# Reshaping a minibinder for a MerR family regulator

The starting design is a 72-residue minibinder that lays two helices and an acidic N-terminal loop against its target, a MerR family transcriptional regulator.

Target sequence: MTRRGAVSIGAAAALYGLAPSTVRWWERQGVLDPPAREGGKRRYGDTDLRRIGLAYLCCVVGRMPLDQAAVVTSGKATRGAWQDAIEAQLVQVERQMAELEAARRYLRHALSCTDDDIAGCCPVLDAELTAHTPRGRAPAGDLVTAARTARPPRDETPAPTPPRDETLCPSCRDPLPSTPRGRPRTYCSAACRQRAYRARRGGRAR

Starting design: DDDDEDSLESRLAERVMDIMMRLEAEAVARLRAAGGSDDEVNRLKMAFNEMTYAMLDFLEDNGADLEEAAAQ

In silico complex, binder last:
Amino acid sequence: MTRRGAVSIGAAAALYGLAPSTVRWWERQGVLDPPAREGGKRRYGDTDLRRIGLAYLCCVVGRMPLDQAAVVTSGKATRGAWQDAIEAQLVQVERQMAELEAARRYLRHALSCTDDDIAGCCPVLDAELTAHTPRGRAPAGDLVTAARTARPPRDETPAPTPPRDETLCPSCRDPLPSTPRGRPRTYCSAACRQRAYRARRGGRAR
Amino acid sequence: DDDDEDSLESRLAERVMDIMMRLEAEAVARLRAAGGSDDEVNRLKMAFNEMTYAMLDFLEDNGADLEEAAAQ
């Protein structure tokens, strides 16, 4: 009985705690195929409901871009293709976790400062600035001098690749933020990563 | 029945979706023309998707108030 094996968009959306407009949004974005219609209304059978559930897992739980979620939800991709889409999103989620972990460490460390003005002579701030200074300069109080020397020379030869010391940033030689359960970062910041890239690519044509 | 596709809320949701798709397509095209990477394009698309969810949630949360105001 095809009518008894299908539900309305309202019931289909409610199954996963979704608004009917979200289900329609996913249809328009290609994450879901439009279902059959009966009497001009959308009707969702068992397979349709499973695809909505998969779309919920990809888009809401997994935070996938919709065009990548569509690869997973369509039923038309090879296993390799949809696994590649999932793996790509996992890489992005792990990168974001590493960035949030670094932010959490800084914020937790900053709470060790007891001064009303953290920019004053707070040793906690000095330590954080030293850890995140691109050139690894000493934490001396003369930041003006450090700033004058921090501009990259236009003639700078790319630094040689140092031995793998996973506790030091190759670009600025600052200690890397530790990532207790994630993969260690190669650079202490995106700025250091970009700086190393530019040094290698924008170095002398010699 | 909660399937009323002709309700004011539903019609506004469709217009929001139309607008967001057009704005995203234009923004992506401009980013690509400026040399944007796949990663930058993906972040832009995710921002549009999050804005769309927020607008659709607003319409759902305020649907009764919108219907009442329109009936005045």

Binder Met17, Met21, Thr52, Tyr53 and Leu56 gather around the target's Trp25. Nearby, binder Glu14 and Asp18 form salt bridges with target Arg28, while the loop's Glu5 pairs with target Arg37 and Arg42.

All structures and binding effects here are a model's predictions, presumably sensible but never measured. Each design makes substitutions in the template, the best binder so far.

## Arg43→Gln/Met46→Gln/Leu56→Phe/Glu60→Arg

Binder Met46 rests on target Pro65, Leu56 on target Ser21 and Trp25, and Glu60 on target Ala19, while Arg43 has no steady partner. What does reworking this helix do?

Computed binding goes up, and all four substitutions enter the template. In a shifted pose, Gln46 hydrogen-bonds to target Gln96, Phe56 adds target Thr22, and Arg60 stays on target Ala19. Broader packing may help, but no substitution can be credited alone.

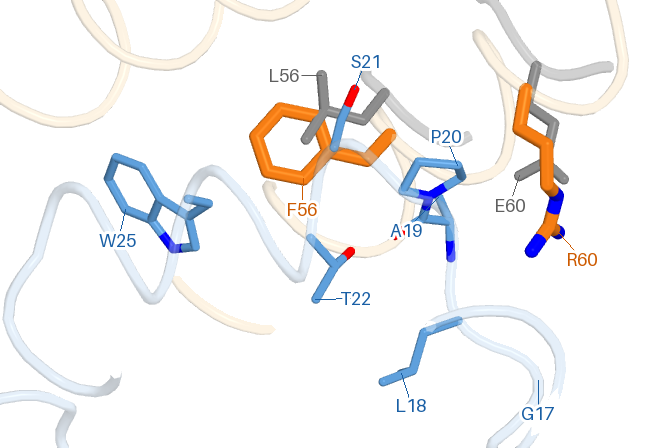
Leu56→Phe/Glu60→Arg near target Ala19, Thr22 and Trp25, with old side chains gray, new ones orange and target residues blue. Only one of the repeated predictions is pictured each time, with dashes for its possible hydrogen bonds; the text follows the consensus of the predictions, so the two can differ.

## Asp3→Ala/Glu5→Trp/Asn49→Ile/Tyr53→Trp

Binder Asp3 and Glu5 pair with target Arg42, Asn49 touches target Leu66, and Tyr53 hydrogen-bonds to target Trp26. Can greasier side chains take over?

This design ranks far lower, and the model cannot place it reliably. Losing the loop's charges and the tyrosine hydroxyl could both contribute.

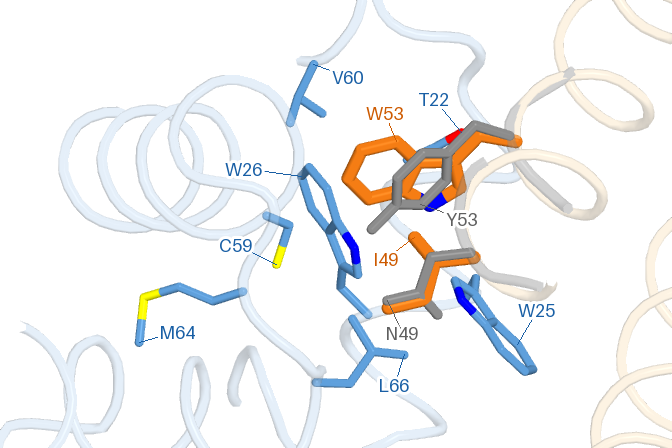
Tyr53→Trp/Asn49→Ile overlaid on the earlier pose, near target Trp26 and Leu66.

## Gln46→Met/Phe56→Asn

What if binder Gln46 gives up its hydrogen bond to target Gln96, and Phe56, against target Ser21, Thr22 and Trp25, turns polar?

Computed binding holds about level, so the template stays. Met46 meets target Met64 and Pro65, and Asn56 hydrogen-bonds to target Ser21 and Thr22. These small polar residues seem to accept hydrogen bonds in place of ring packing.

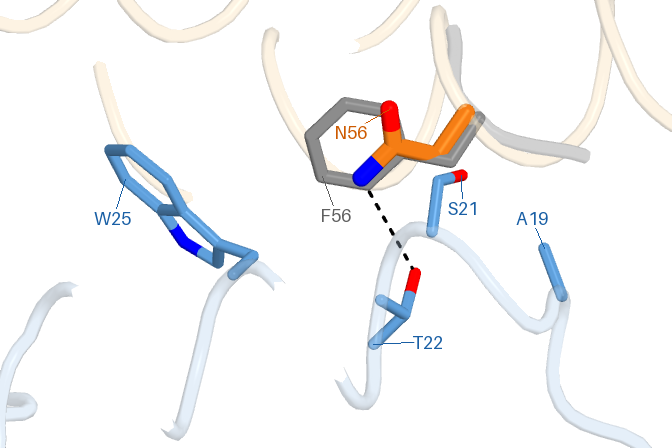
Phe56→Asn beside target Ser21, Thr22 and Trp25.

## Glu14→Asp/Phe56→Leu

Binder Glu14 pairs with target Arg28, and Phe56 covers target Ser21, Thr22 and Trp25. Does shrinking both matter?

The ranking hardly moves, and neither is kept. Asp14 reaches target Arg24 as well as Arg28, while Leu56 lets go of target Thr22. The ring appears dispensable, though gains and losses may cancel.

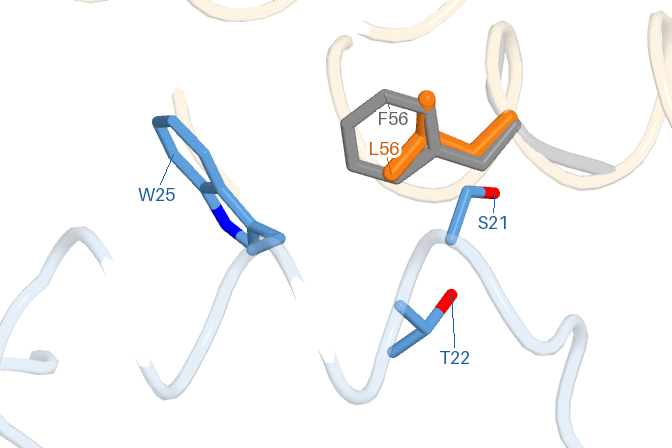
Phe56→Leu near target Ser21, Thr22 and Trp25, with the old binder overlaid on the new pose.

## Phe56→Leu/Arg60→His

How does the same trim beside target Trp25 fare when binder Arg60, lying on target Ala19, becomes histidine?

It ranks alongside the template, which is retained. Leu56 holds target Ser21 and Trp25, and His60 touches target Ala19 and Pro20. This end of the helix seems to allow some variety.

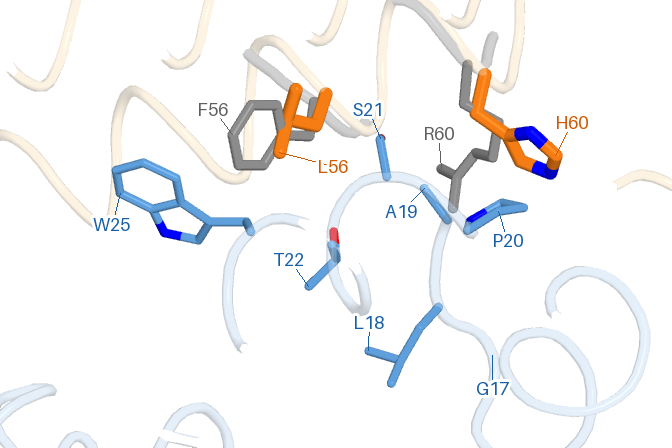
Phe56→Leu/Arg60→His by target Ala19, Pro20 and Trp25.

## Ala13→His/Gln43→Trp

Binder Ala13 only grazes target Ser21, and Gln43 makes no lasting contact. Is there room for rings here?

Computed binding drops sharply. His13 presses on target Ser21, Trp43 finds no partner, and the pose moves, taking binder Tyr53 out of its packing with target Thr22 and Trp26. Histidine may act as a wedge, though tryptophan's role is not isolated.

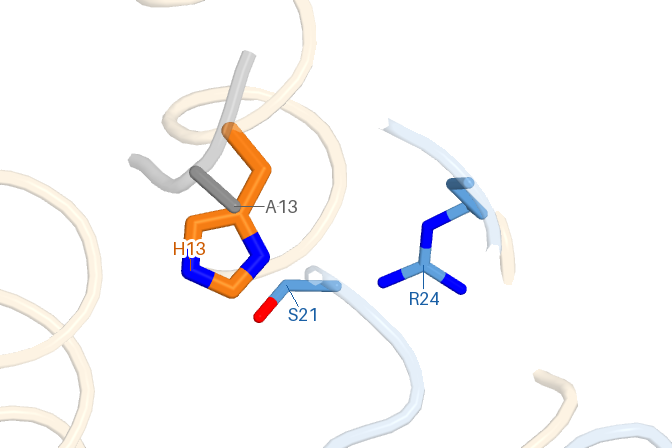
Ala13→His next to target Ser21 and Arg24.

## Met21→Glu/Gln43→Arg/Tyr53→Trp/Phe56→Leu

Binder Met21 lies on target Trp25 and Arg28, Tyr53 bonds to target Trp26, Phe56 touches target Trp25, and Gln43 is unengaged. What comes of changing all four?

The combination is computed to be strongly unfavorable. Glu21 gains polar links to target Arg28 and Gln29, but Trp53 loses target Trp26. Since Leu56 is tolerated in earlier designs, the bulky Trp53 is a plausible suspect.

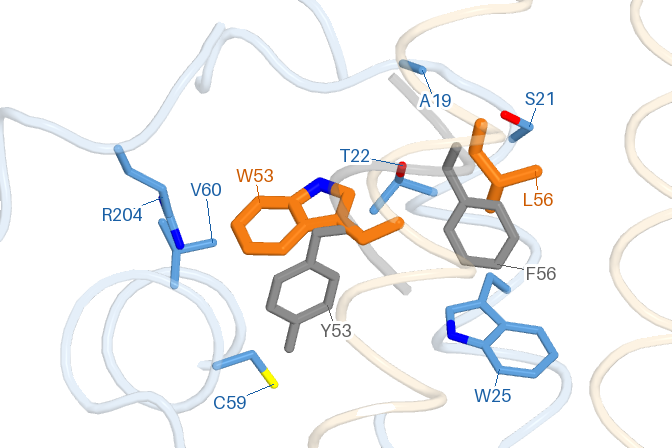
Tyr53→Trp/Phe56→Leu among target Thr22, Trp25 and Val60.

## Asp3→Lys/Met17→Leu/Lys45→Ala/Glu50→Asp

Binder Asp3 and Glu50 pair with target Arg42 and Arg63 respectively, Lys45 brushes target Asp67, and Met17 spans target Ser21, Arg24, Trp25 and Arg28. What do a charge reversal and shorter side chains bring?

Computed binding goes down. The pose shifts, Lys3 and Ala45 have no steady contact, and Leu17 keeps only target Trp25 and Arg28, although Asp50 preserves its salt bridge. Repulsion at the loop and thinner packing are both possible causes.

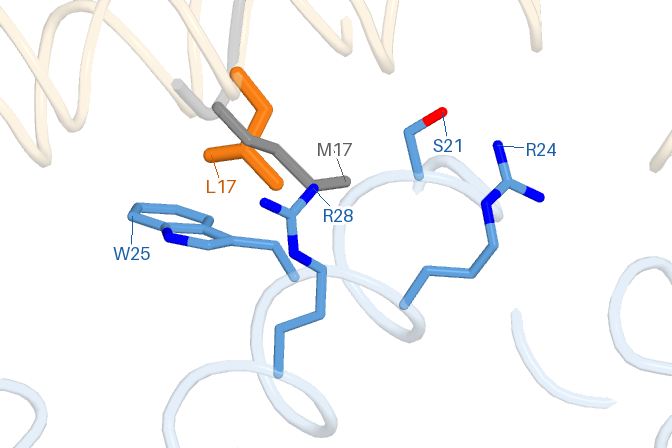
Met17→Leu facing target Ser21, Arg24, Trp25 and Arg28.

## Asp39→Ala/Gln46→Met/Tyr53→Asp/Phe56→Leu

Binder Asp39 pairs with target Arg95, and Tyr53 nestles among target Thr22, Trp26 and Val60. What if both change while Gln46, on target Gln96, and Phe56, on target Trp25, revert?

The result ranks much lower, with no dependable bound arrangement. Both reversions are tolerated elsewhere, so a short, charged aspartate in the tyrosine's largely nonpolar site may be responsible.

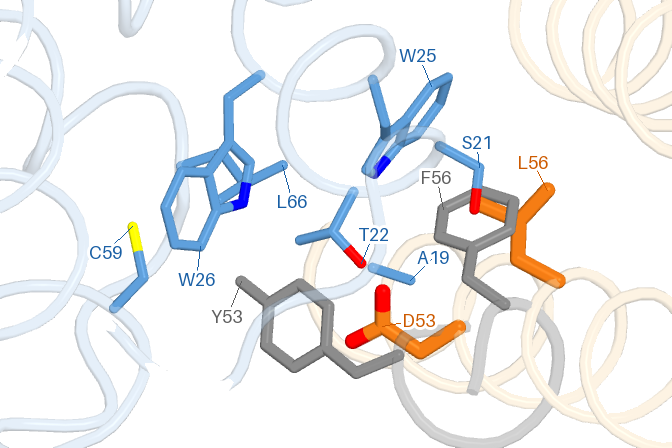
Tyr53→Asp/Phe56→Leu near target Thr22, Trp25 and Trp26.

## Met17→Phe/Phe56→Tyr

Binder Met17 and Phe56 both lean on target Ser21 and Trp25. How does this shared patch respond to extra bulk?

Computed binding falls steeply. Phe17 trades target Arg24 and Arg28 for Thr22, Tyr56 moves to target Ala19, and the displaced binder loses salt bridges to target Arg28, Arg37 and Arg42. The rings may be competing for space.

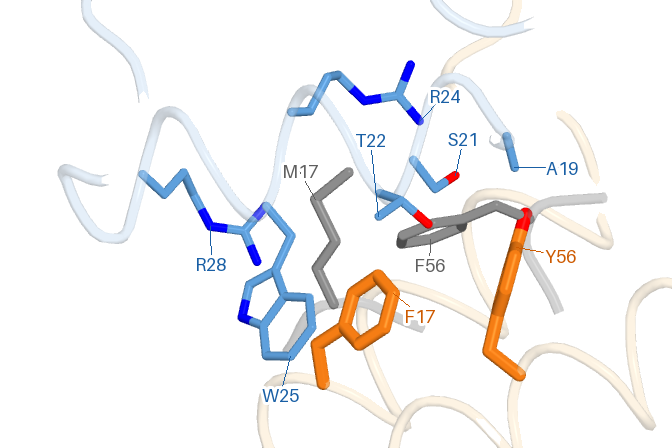
Met17→Phe/Phe56→Tyr around target Ala19, Ser21 and Trp25.

## Met21→Glu/Asp39→Ala

What happens when binder Met21, against target Trp25 and Arg28, gains a charge, and Asp39, paired with target Arg95, loses one?

The pair is computed to be favorable and joins the template. Glu21 still touches target Trp25, and adds a salt bridge to target Arg28 and a hydrogen bond to target Gln29. Ala39 rests on target Arg95, and binder Asn42 picks up target Gln89 and Gln92. Glutamate's nonpolar stem and charged tip plausibly suit its mixed site, but either substitution could drive the gain.

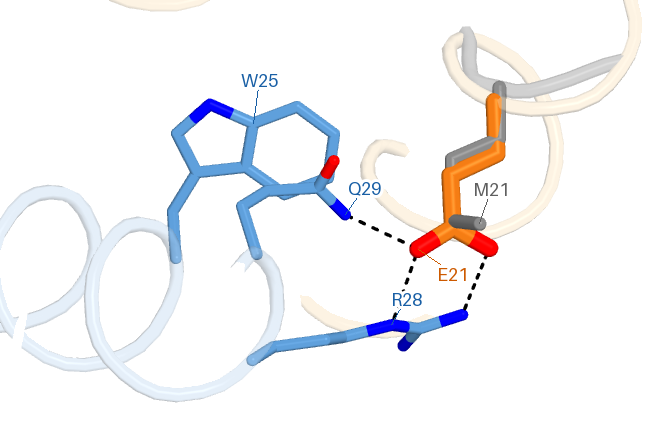
Met21→Glu with target Trp25, Arg28 and Gln29.

## Asp1→Leu/Glu50→Asp/Tyr53→Trp/Arg60→Phe

Binder Asp1 pairs with target Lys41, Glu50 with target Arg63, and Tyr53 with target Trp26, while Arg60 covers target Ala19 and Pro20. Does a more hydrophobic set suit these sites?

It ranks far below the template, and its placement is uncertain. Trp53 again accompanies a large drop, though the lost loop charge may also matter.

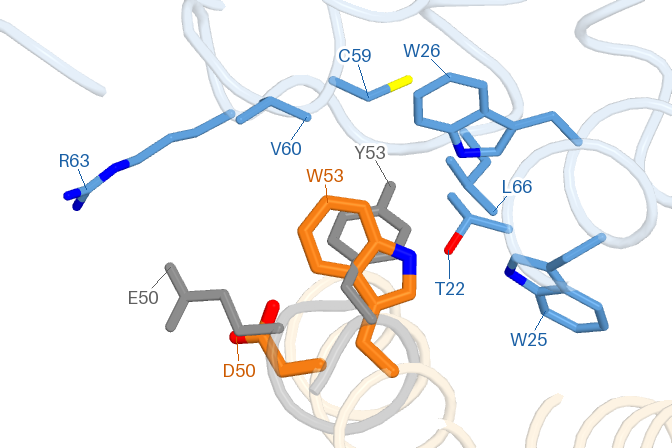
Tyr53→Trp/Glu50→Asp near target Trp26, Val60 and Arg63.

## Ala25→Ser/Asn49→Asp

Binder Ala25 has no regular partner, and Asn49 sits against target Leu66. Does added polarity register?

Computed binding is essentially unchanged, and the template stands. Asp49 keeps the same contact, probably because it closely matches asparagine in shape.

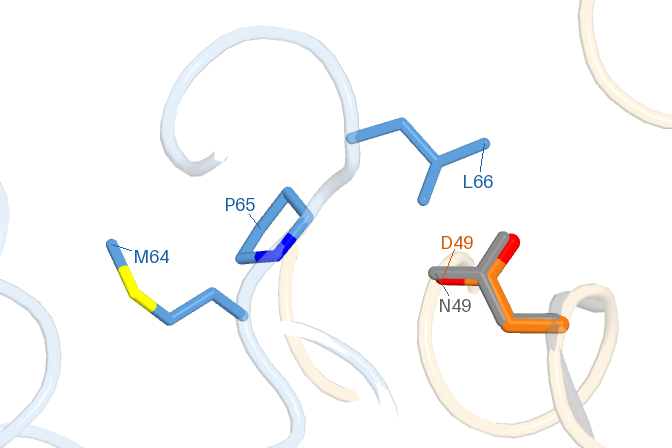
Asn49→Asp beside target Met64, Pro65 and Leu66.

## Asn49→Asp/Tyr53→Arg

With the same swap beside target Leu66, can arginine replace binder Tyr53 against target Thr22, Trp26 and Val60?

The design ranks about even and is not adopted. Arg53 keeps target Thr22 and Val60 but loses Trp26, so that hydrogen bond seems nonessential here. Arginine's long, flexible stem may supply enough packing.

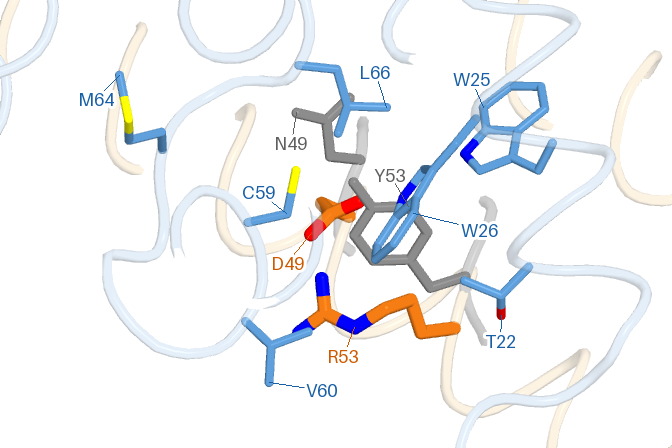
Tyr53→Arg/Asn49→Asp near target Thr22, Val60 and Leu66.

## Asp3→Asn/Met17→Val/Glu21→Asp/Ala34→Leu

Binder Met17 and Glu21 both reach target Trp25 and Arg28, Asp3 touches target Ile9 and Lys41, and Ala34 has no steady contact. What follows when the central pair shortens and the others change too?

Computed binding goes down a long way. In the altered pose, Val17 loses target Ser21 and Arg24, Asp21 merely skims target Trp25 and Gln29, and Asn3 disengages. Reach probably matters, since Asp21 keeps the charge yet misses the salt bridge.

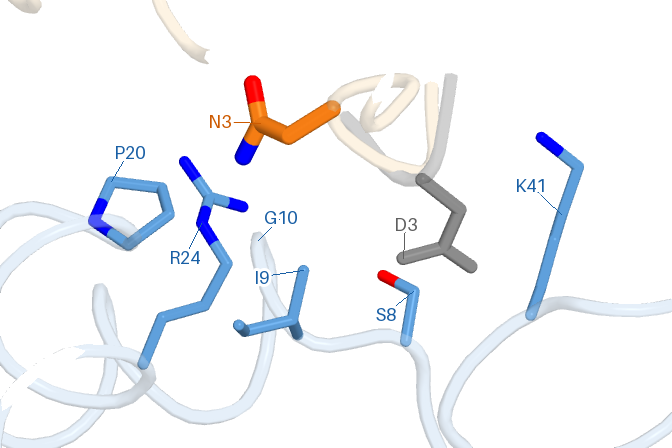
Asp3→Asn by target Ser8, Ile9 and Lys41.

## Met17→Asp/Lys45→Arg/Thr52→Val/Asp57→Met

Binder Met17 and Thr52 both contact target Trp25, while Lys45 lightly touches target Pro65 and Asp67, and Asp57 grazes target Ala19. How does rearranging their polarity play out?

It is computed to be highly unfavorable, with no trustworthy pose to inspect. One likely cost is a short carboxylate where methionine covered the target's tryptophan.

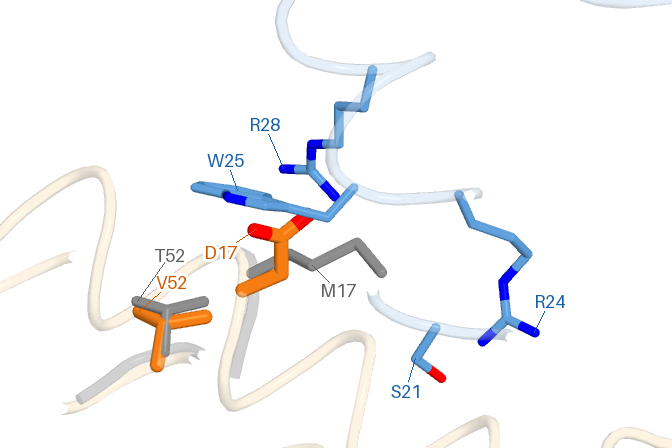
Met17→Asp/Thr52→Val overlaid on the earlier pose, near target Trp25 and Arg28.

## Ser10→Asn/Gly63→Lys

Binder Ser10 just reaches target Arg24, and Gly63 has no consistent contact. Do larger side chains at the margins count?

The ranking stays about the same, and neither is carried forward. Asn10 only brushes target Ser21 and Arg24, and Lys63 remains unengaged, which may explain the indifference.

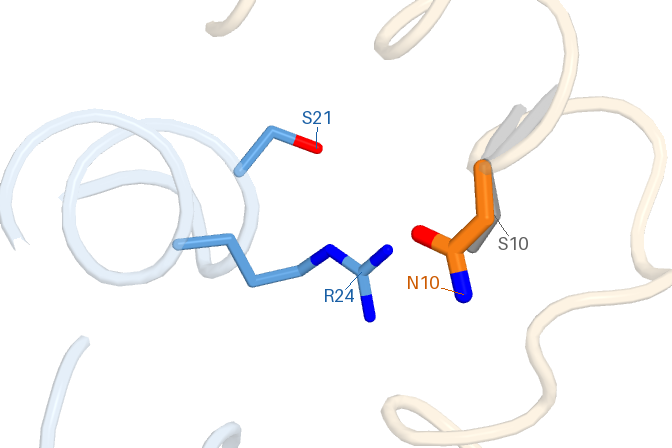
Ser10→Asn near target Ser21 and Arg24.

## What this target wants

The best design carries Met21→Glu/Asp39→Ala/Arg43→Gln/Met46→Gln/Leu56→Phe/Glu60→Arg. It ranks far higher than the start, with a confidently predicted interface.

Final design: DDDDEDSLESRLAERVMDIMERLEAEAVARLRAAGGSDAEVNQLKQAFNEMTYAMFDFLRDNGADLEEAAAQ

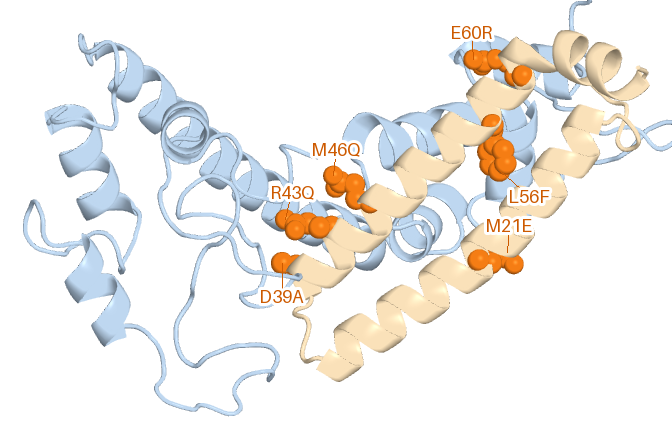
The final complex, with the target pale blue, the binder pale orange and side chains that differ from the start as orange spheres.

The predictions favor snug packing around target Trp25 from binder positions 17, 21, 52 and 56. Flexible methionine fares best at 17, although its replacements all come with other substitutions. At 21, glutamate has the length to touch the ring and reach target Arg28 and Gln29. Threonine stays at 52, while 56 accepts phenylalanine, leucine or asparagine. Position 53 suits tyrosine, or arginine alongside Asp49, against target Thr22 and Val60.

Around this core, the favored design keeps acids at binder positions 1, 5, 14, 18 and 50 opposite the target's basic residues, and binder Asn42 meets target Gln89 and Gln92. The predictions argue against stripping the loop's negative charge, shortening 17 or 21, placing tryptophan or aspartate at 53, and adding bulk at 13 or 17 near target Ser21, though each warning rests on designs with several substitutions.